# Side-chain preferences at a minibinder's interface with EthD

A proline set within a helix marks the binding site on the target, the ethyl tert-butyl ether degradation protein EthD from Pseudomonadota. All structures and binding effects described here are computed and await experimental testing.

Target sequence: MIKMTLLIVRKAGTSFDEFKDYWVNKHLPIVQAVPEVAQYSRRYVQQYNTRSSPDHTPAAQFDGIAEAWFDSLEDALALVNSDNWINIIKKDDLNFLDVARTQMMLSEEKTFD

Starting binder sequence: MRRRRRRLTPADEALLAELRRELREFLDEDQVAIILDILKKQGGAIEQYARYVRRWARRKRRQRRR

Structure prediction before any mutation:
């Protein structure tokens, strides 16, 4: 199982509430219309930083995390290299993300009981 | 070159028109147009992919009723 993790920094000049609103209410329906998303990904989760952390641990510098699961690295790469990903999804990212500071990790996932 | 898809059926056109109305409750015309253009390109699979977008709209409407 491969997980895609997007470590998201919001677009400069947007409030945290504006960022969350655009992501779930404007960006998400566009993502869900893209056929490669349904074809290759199995699950999708949005995380919004609570902006809370214990004093002994530095807070994350990211505003949110997107997570998606894939059966293989090939499927994950097929999505992120698709024309719809590049020309529709990433284009819409410019409306609410700092694209220069937002990072992606494709990782192997293991679960321990 | 992409092979040309078959024409939209009357059922597909009805589905897209209904979805347009549902999405316009929450999205502006430009955003709705992007979504519908993506779906129109799916040919015989339009209903399959429209289901994901409609699920978002239903969830959004439920949240508004709380």

The 66-residue binder surrounds this proline, target Pro29, with Leu27 from a loop, Ile35 from helix 2 and Trp56 from helix 3. Its helix 2 runs from target Lys26 past Ile30 and Ala33 to Pro35, while helix 3 spans target Val24 to Ala38. All mutations are in the binder, and each variant is built on and compared with the running best, which changes only when a variant ranks higher.

## The periphery and the surroundings of target Lys26

The first variant, combining Arg2→Ala, Arg7→Pro, Ile46→Ala and Arg59→Met, ranks higher than the start and becomes the running best. None of these loop and helix 3 positions touches the target consistently, before or after. Elsewhere, binder Ile34 gains contact with target Ile30, while Phe26 loses its backbone hydrogen bond to target Lys26 and Val53 leaves target Gln32. These shifts do not clearly explain the gain.

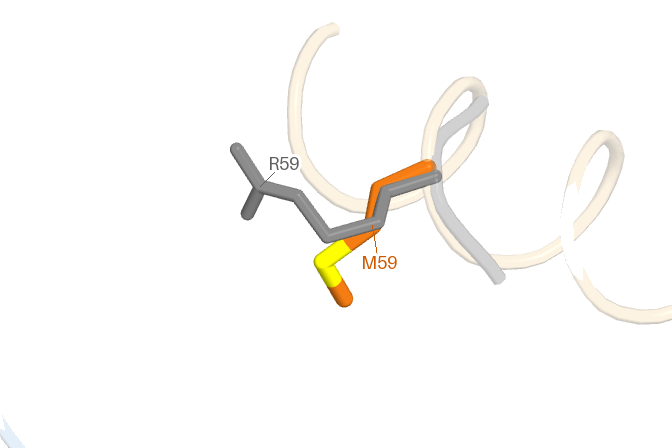
Arg59→Met, with the old side chain gray and the new one orange; target residues, blue in close-ups, are too distant to appear here. Here and below, any dashes link polar atoms that lie close in one sampled model; the discussion ignores those that don't recur across predictions.

Gln31→Met with Ile34→His, both in helix 2, is strongly disfavored by the calculation. In the running best, Gln31 hydrogen-bonds to the backbone of target Lys26 and Ile34 rests against target Ile30, but the variant cannot be placed reliably. Methionine lacks the amide donor and histidine makes a hydrophobic contact more polar, so either could be responsible.

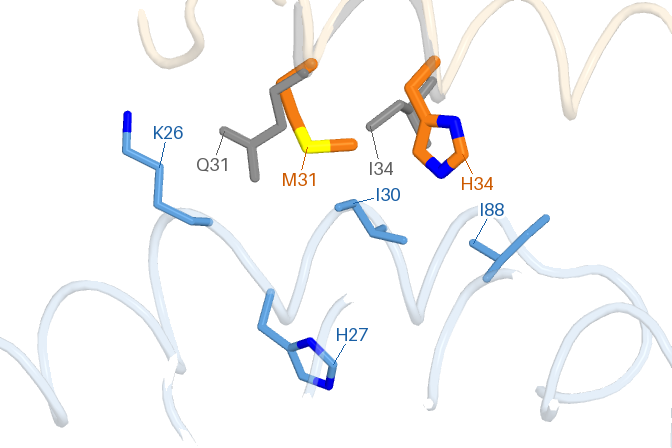
Gln31→Met and Ile34→His, overlaid on the earlier pose, with target Lys26, His27, Ile30 and Ile88.

Pairing Leu27→Met with Trp56→Leu is expected to reduce affinity sharply. Both original residues touch target Pro29, and Trp56 also covers target Asn25 and Leu28 and hydrogen-bonds to the Val24 backbone. No dependable complex emerges. Leucine cannot supply the indole's breadth or its donor, although the loop mutation may contribute too.

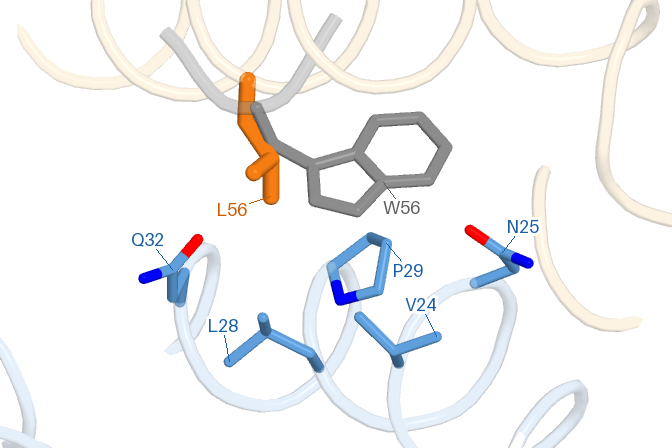
Trp56→Leu beside target Val24, Asn25, Leu28 and Pro29.

Gln31→His with Arg66→Gln is expected to enhance affinity, and both are carried forward. His31 trades the hydrogen bond to the target Lys26 backbone for one to target Tyr22, and lies against target Tyr22, Lys26 and Ile30. Binder Tyr49 also moves from target Pro35 and Ala38 toward Pro29, Gln32 and Ala33. Since residue 66 makes no lasting contact, the imidazole, able both to pack and to hydrogen-bond, is the likelier cause, though it is not tested alone.

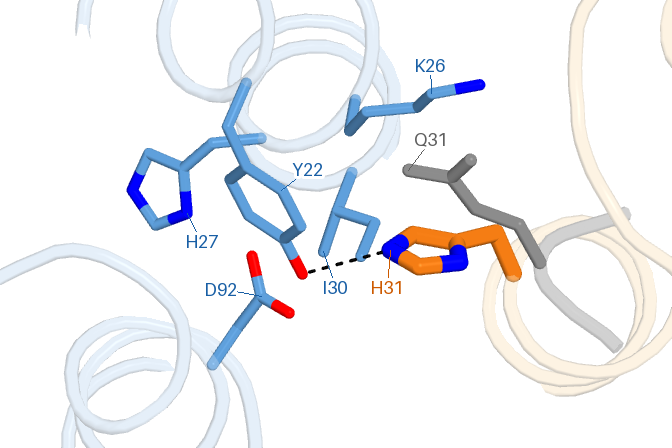
Gln31→His among target Tyr22, Lys26, His27, Ile30 and Asp92.

## The flanks at target Asn25 and Pro35

The calculation favors Lys60→Ala, which joins the running best. In helix 3, the lysine leans on target Asn25, whereas alanine has no stable partner. Binder Tyr49 returns to target Pro35 and Ala38, giving up a hydrogen bond to the Pro29 backbone, and Tyr52 regains target Ala38. The lysine contact appears dispensable, and alanine may steady the helix.

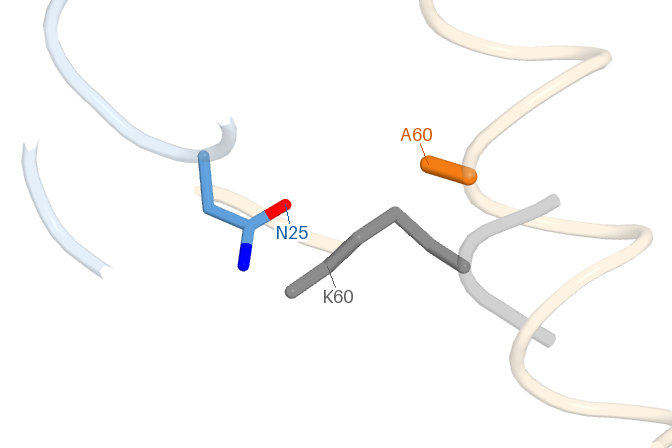
Lys60→Ala next to target Asn25.

A variant carrying Ile38→Leu and Gln42→His ranks far lower. Along helix 2, Ile38 fits against target Ala33, Val34 and Ile88, and Gln42 meets target Pro35; after mutation, the binding arrangement is uncertain. Leucine preserves hydrophobicity but moves the branch point, which may spoil the fit, though its effect cannot be separated from the histidine's.

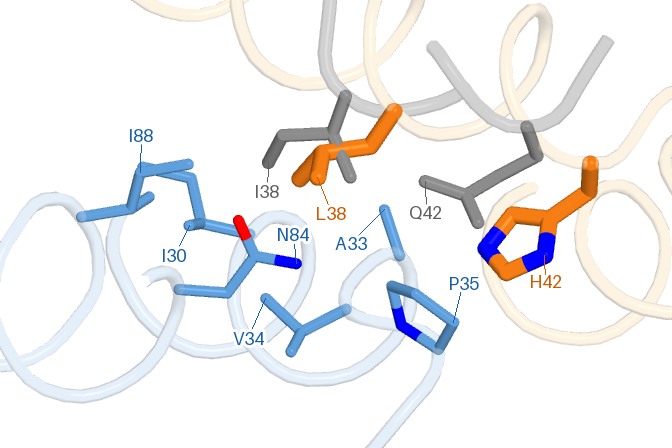
Ile38→Leu and Gln42→His with target Ala33, Val34, Pro35 and Ile88.

On its own, Trp56→Tyr is expected to hurt considerably. Tyrosine touches target Val24 and Leu28 but loses the hydrogen bond to the Val24 backbone and the packing against Asn25 and Pro29. An aromatic ring alone seems insufficient: the indole probably positions a donor while also reaching across the target helix.

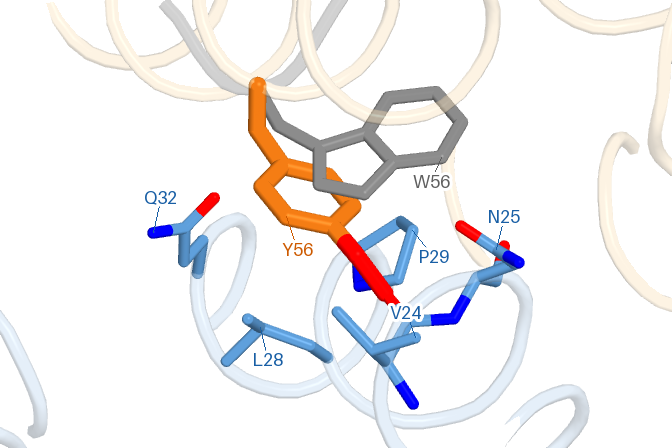
Trp56→Tyr facing target Val24, Asn25, Leu28 and Pro29.

Together, Phe26→Leu, Leu27→Tyr, Ile35→Val and Ile38→Leu are heavily disfavored. Phe26, in helix 1, only grazes target Lys26, but the other three cover a largely hydrophobic strip that includes target Pro29, Ile30, Ala33 and Val34. The variant finds no convincing position, suggesting that shape matters here, without singling out one mutation.

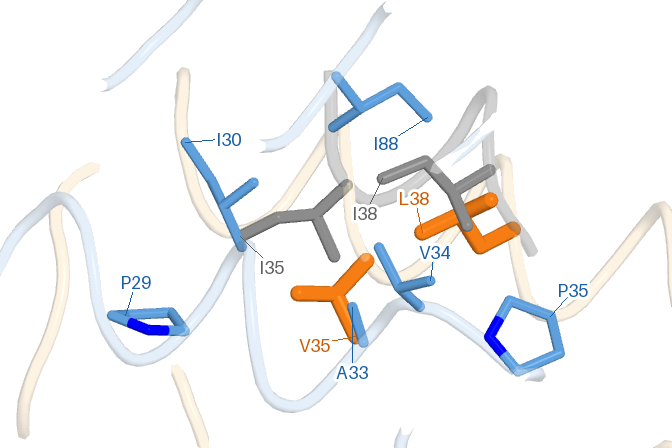
Ile38→Leu and Ile35→Val against target Pro29, Ile30, Ala33, Val34 and Ile88.

Gln42→Lys with Arg55→Lys ranks much lower. Residue 42 touches target Pro35 before and after, and residue 55 in helix 3 has no persistent contact in either form, so the contacts leave the drop unexplained. A new charge beside the nonpolar proline is one possibility.

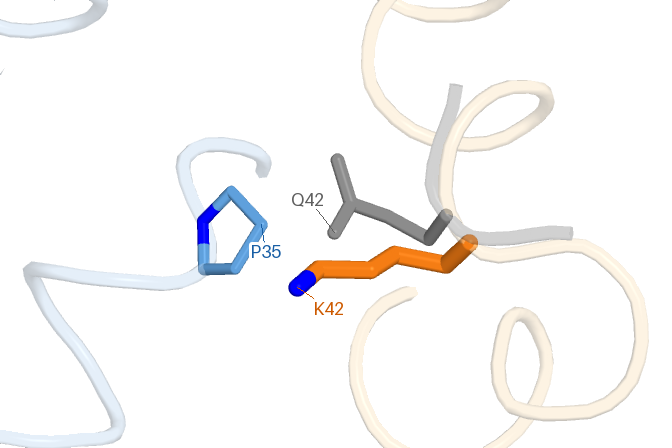
Gln42→Lys beside target Pro35.

## Helix 2 and the central hydrophobic strip

Leu36→Ile with Lys40→Ala is expected to help, and the pair is retained. Neither helix 2 position engages the target steadily in either design. Any benefit is presumably indirect, perhaps through the stability or internal packing of the helix that presents binder Ile35 and Ile38.

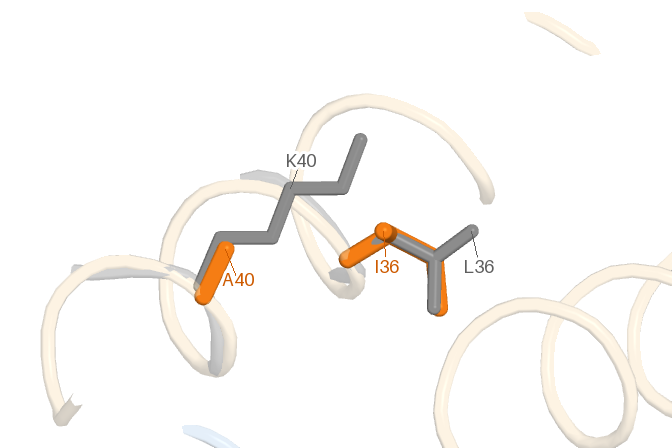
Leu36→Ile and Lys40→Ala, with no target residue near enough to be drawn.

The combination of Leu27→Phe, Ile35→Val, Tyr49→Ile and Val53→Leu is expected to reduce affinity greatly. The original side chains reach across the site from target Lys26 to Ala38, with Ile35 and Val53 both meeting target Ala33. The variant has no well-defined binding mode. Enlarging some side chains and shrinking others probably disrupts the fit, even though all the replacements are nonpolar.

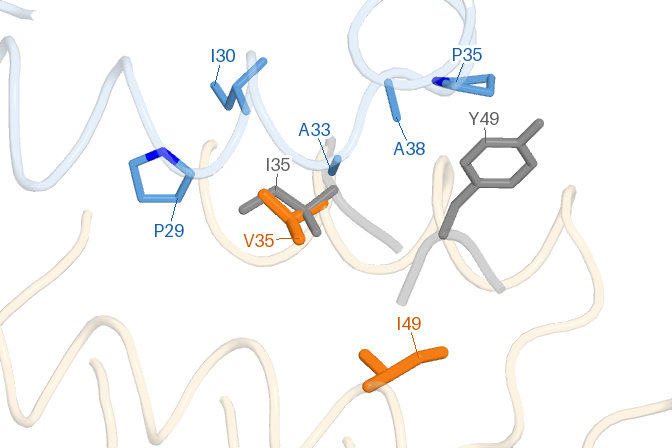
Ile35→Val and Tyr49→Ile with target Pro29, Ile30, Ala33, Pro35 and Ala38.

The calculation strongly disfavors Ile35→Ser with Ile38→Leu. The two isoleucines form a ridge over target Pro29, Ile30, Ala33, Val34 and Ile88, and without them no trustworthy complex is obtained. Small, polar serine would cover this surface poorly, but Ile38→Leu, present in two earlier low-ranking variants, is also suspect.

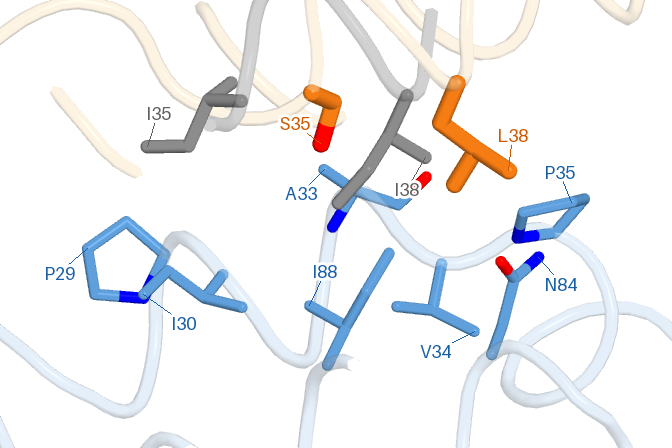
Ile38→Leu and Ile35→Ser, superposed on the earlier pose, near target Pro29, Ile30, Ala33, Val34 and Ile88.

With Leu27→Ile, His31→Glu, Gln42→Arg and Tyr49→His, the design ranks far lower. The replaced residues hold both ends of the site, including the hydrogen bond from His31 to target Tyr22, and the variant's placement is unresolved. Glutamate would remove the ring and bring negative charge near target Asp92, one of several plausible causes.

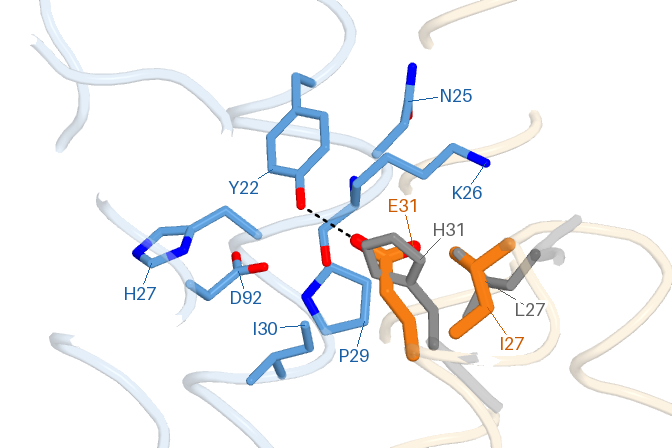
His31→Glu and Leu27→Ile around target Tyr22, Lys26, Pro29, Ile30 and Asp92.

## The aromatic face of helix 3

Trp56→Val with Gln63→Val is expected to hurt substantially. Val56 reaches target Leu28, Pro29 and Gln32 but forfeits the Val24 hydrogen bond and the Asn25 contact, while residue 63 merely brushes target Asn25 in both designs. A new hydrogen bond from binder Tyr52 to target Gln32 does not compensate. Loss of the indole is the probable cause, consistent with Trp56→Tyr.

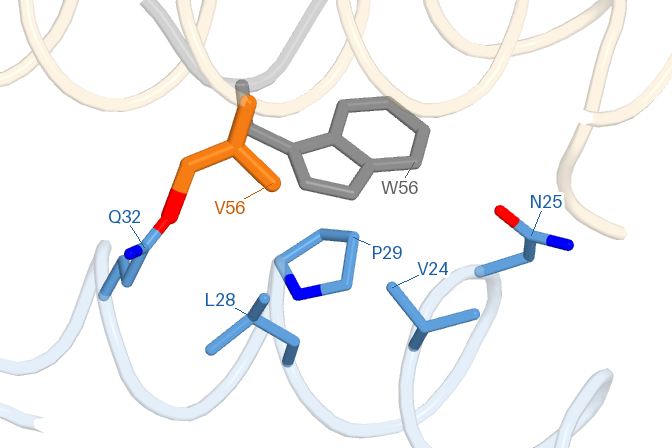
Trp56→Val near target Val24, Asn25, Leu28, Pro29 and Gln32.

The single mutation Tyr49→Leu ranks much lower. Leucine keeps the contact with target Pro35 but no longer reaches Ala38; binder Ile35 also loses target Ala33, and Tyr52 loses target Gln32. The longer tyrosine may therefore help seat neighboring parts of the interface.

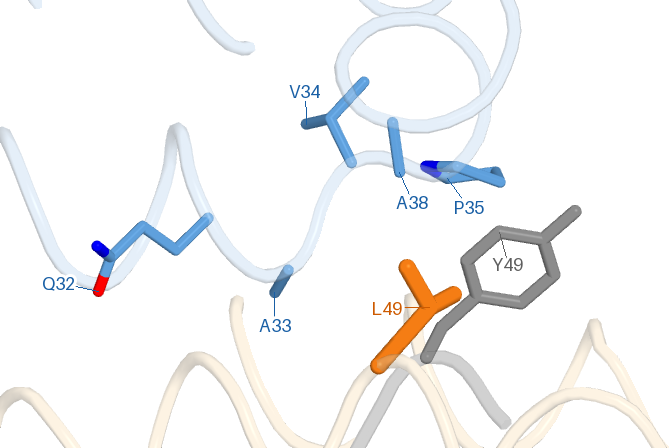
Tyr49→Leu with target Gln32, Ala33, Pro35 and Ala38.

Gln42→Leu with Tyr49→Phe is disfavored by a wide margin. Both residues still meet target Pro35, and Phe49 retains target Ala38, although binder Ile35 again parts from target Ala33. So small a change hardly explains the result. Both mutations remove polar groups, which may suit this edge of the site.

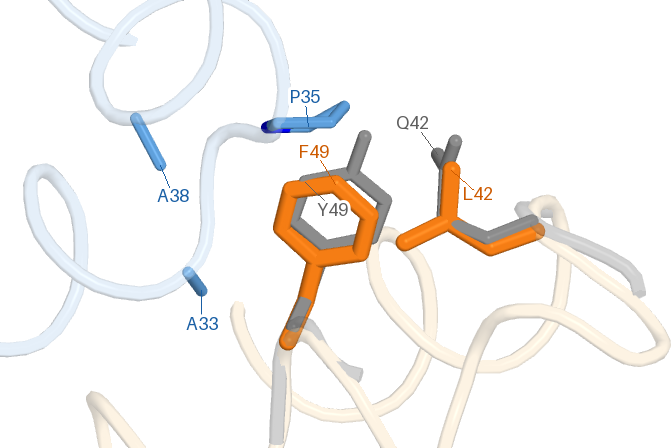
Tyr49→Phe and Gln42→Leu beside target Ala33, Pro35 and Ala38.

## The loop and helices around target Pro29

Leu27→Phe alone is expected to reduce affinity severely. Leucine nestles against target Lys26 and Pro29, whereas the phenylalanine variant yields no reliable complex. A large, rigid ring probably does not fit there, which could suffice to explain the earlier combined variant containing it.

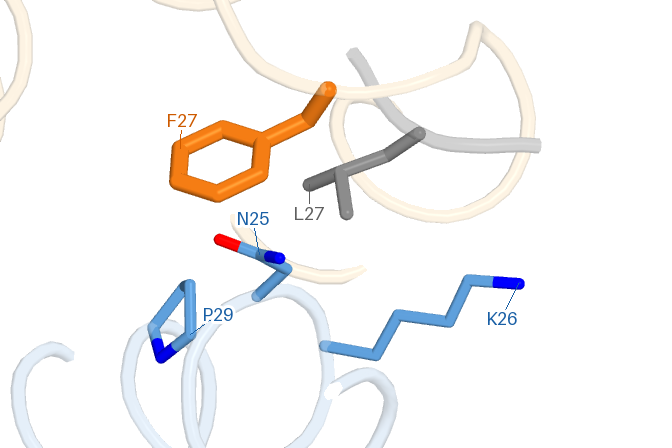
Leu27→Phe next to target Asn25, Lys26 and Pro29.

A variant with Phe26→Tyr, Ile35→Lys, Gln42→Phe and Tyr52→Gly ranks far lower. Beforehand, Phe26 makes a backbone hydrogen bond to target Lys26, Ile35 covers target Pro29, Ile30 and Ala33, Gln42 meets target Pro35, and Tyr52 lies on target Gln32 and Ala38. Afterward, the binder cannot be positioned with confidence. A charge in the hydrophobic center and a glycine in helix 3 are both likely liabilities.

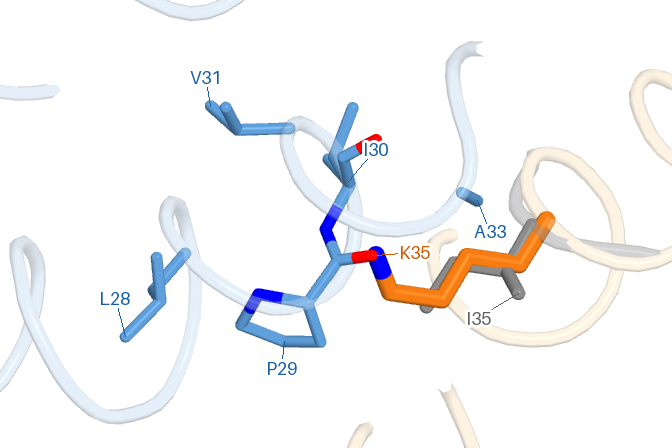
Ile35→Lys, overlaid on the earlier pose, among target Leu28, Pro29, Ile30, Val31 and Ala33.

## The interface as a whole

The best design overall is the variant that introduces Leu36→Ile and Lys40→Ala. It also carries Arg2→Ala, Arg7→Pro, Gln31→His, Ile46→Ala, Arg59→Met, Lys60→Ala and Arg66→Gln, ranks far above the start, and has a confidently predicted interface.

Final binder sequence: MARRRRPLTPADEALLAELRRELREFLDEDHVAIIIDILAKQGGAAEQYARYVRRWARMARRQRRQ

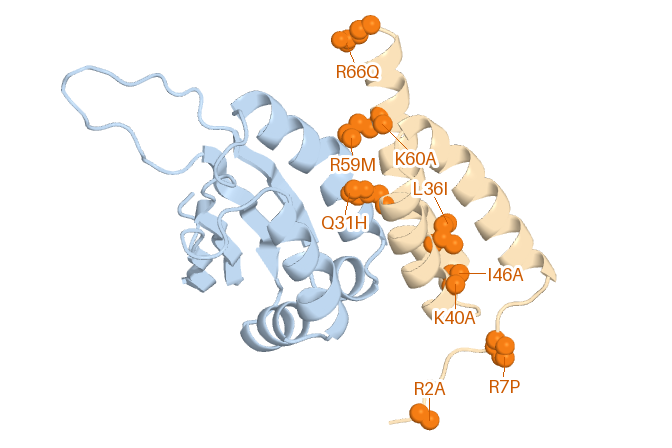
The final complex, with the target pale blue, the binder pale orange and side chains that differ from the start as orange spheres.

The predictions favor a binder that covers target Pro29, Ile30, Ala33 and Val34 with closely fitting aliphatic side chains: Leu27, Ile34, Ile35 and Ile38, supported by Leu39 and Val53. Of these, only Leu27 is mutated in isolation, and Leu39 is never varied. Around this center they favor rings with polar groups: Trp56 to bond with the target Val24 backbone, Tyr49 to span target Pro35 and Ala38, and probably His31 to engage target Tyr22. Binder Gln42 and Tyr52 are best retained, on the evidence of combined mutations only.

The calculation disfavors a smaller side chain at binder position 56, phenylalanine at 27 and leucine at 49, as well as combinations that reshape the central isoleucines or make them polar. Apart from His31, the mutations in favored variants leave residues with no regular target contact, so the predicted room for improvement lies mostly around a preserved binding face.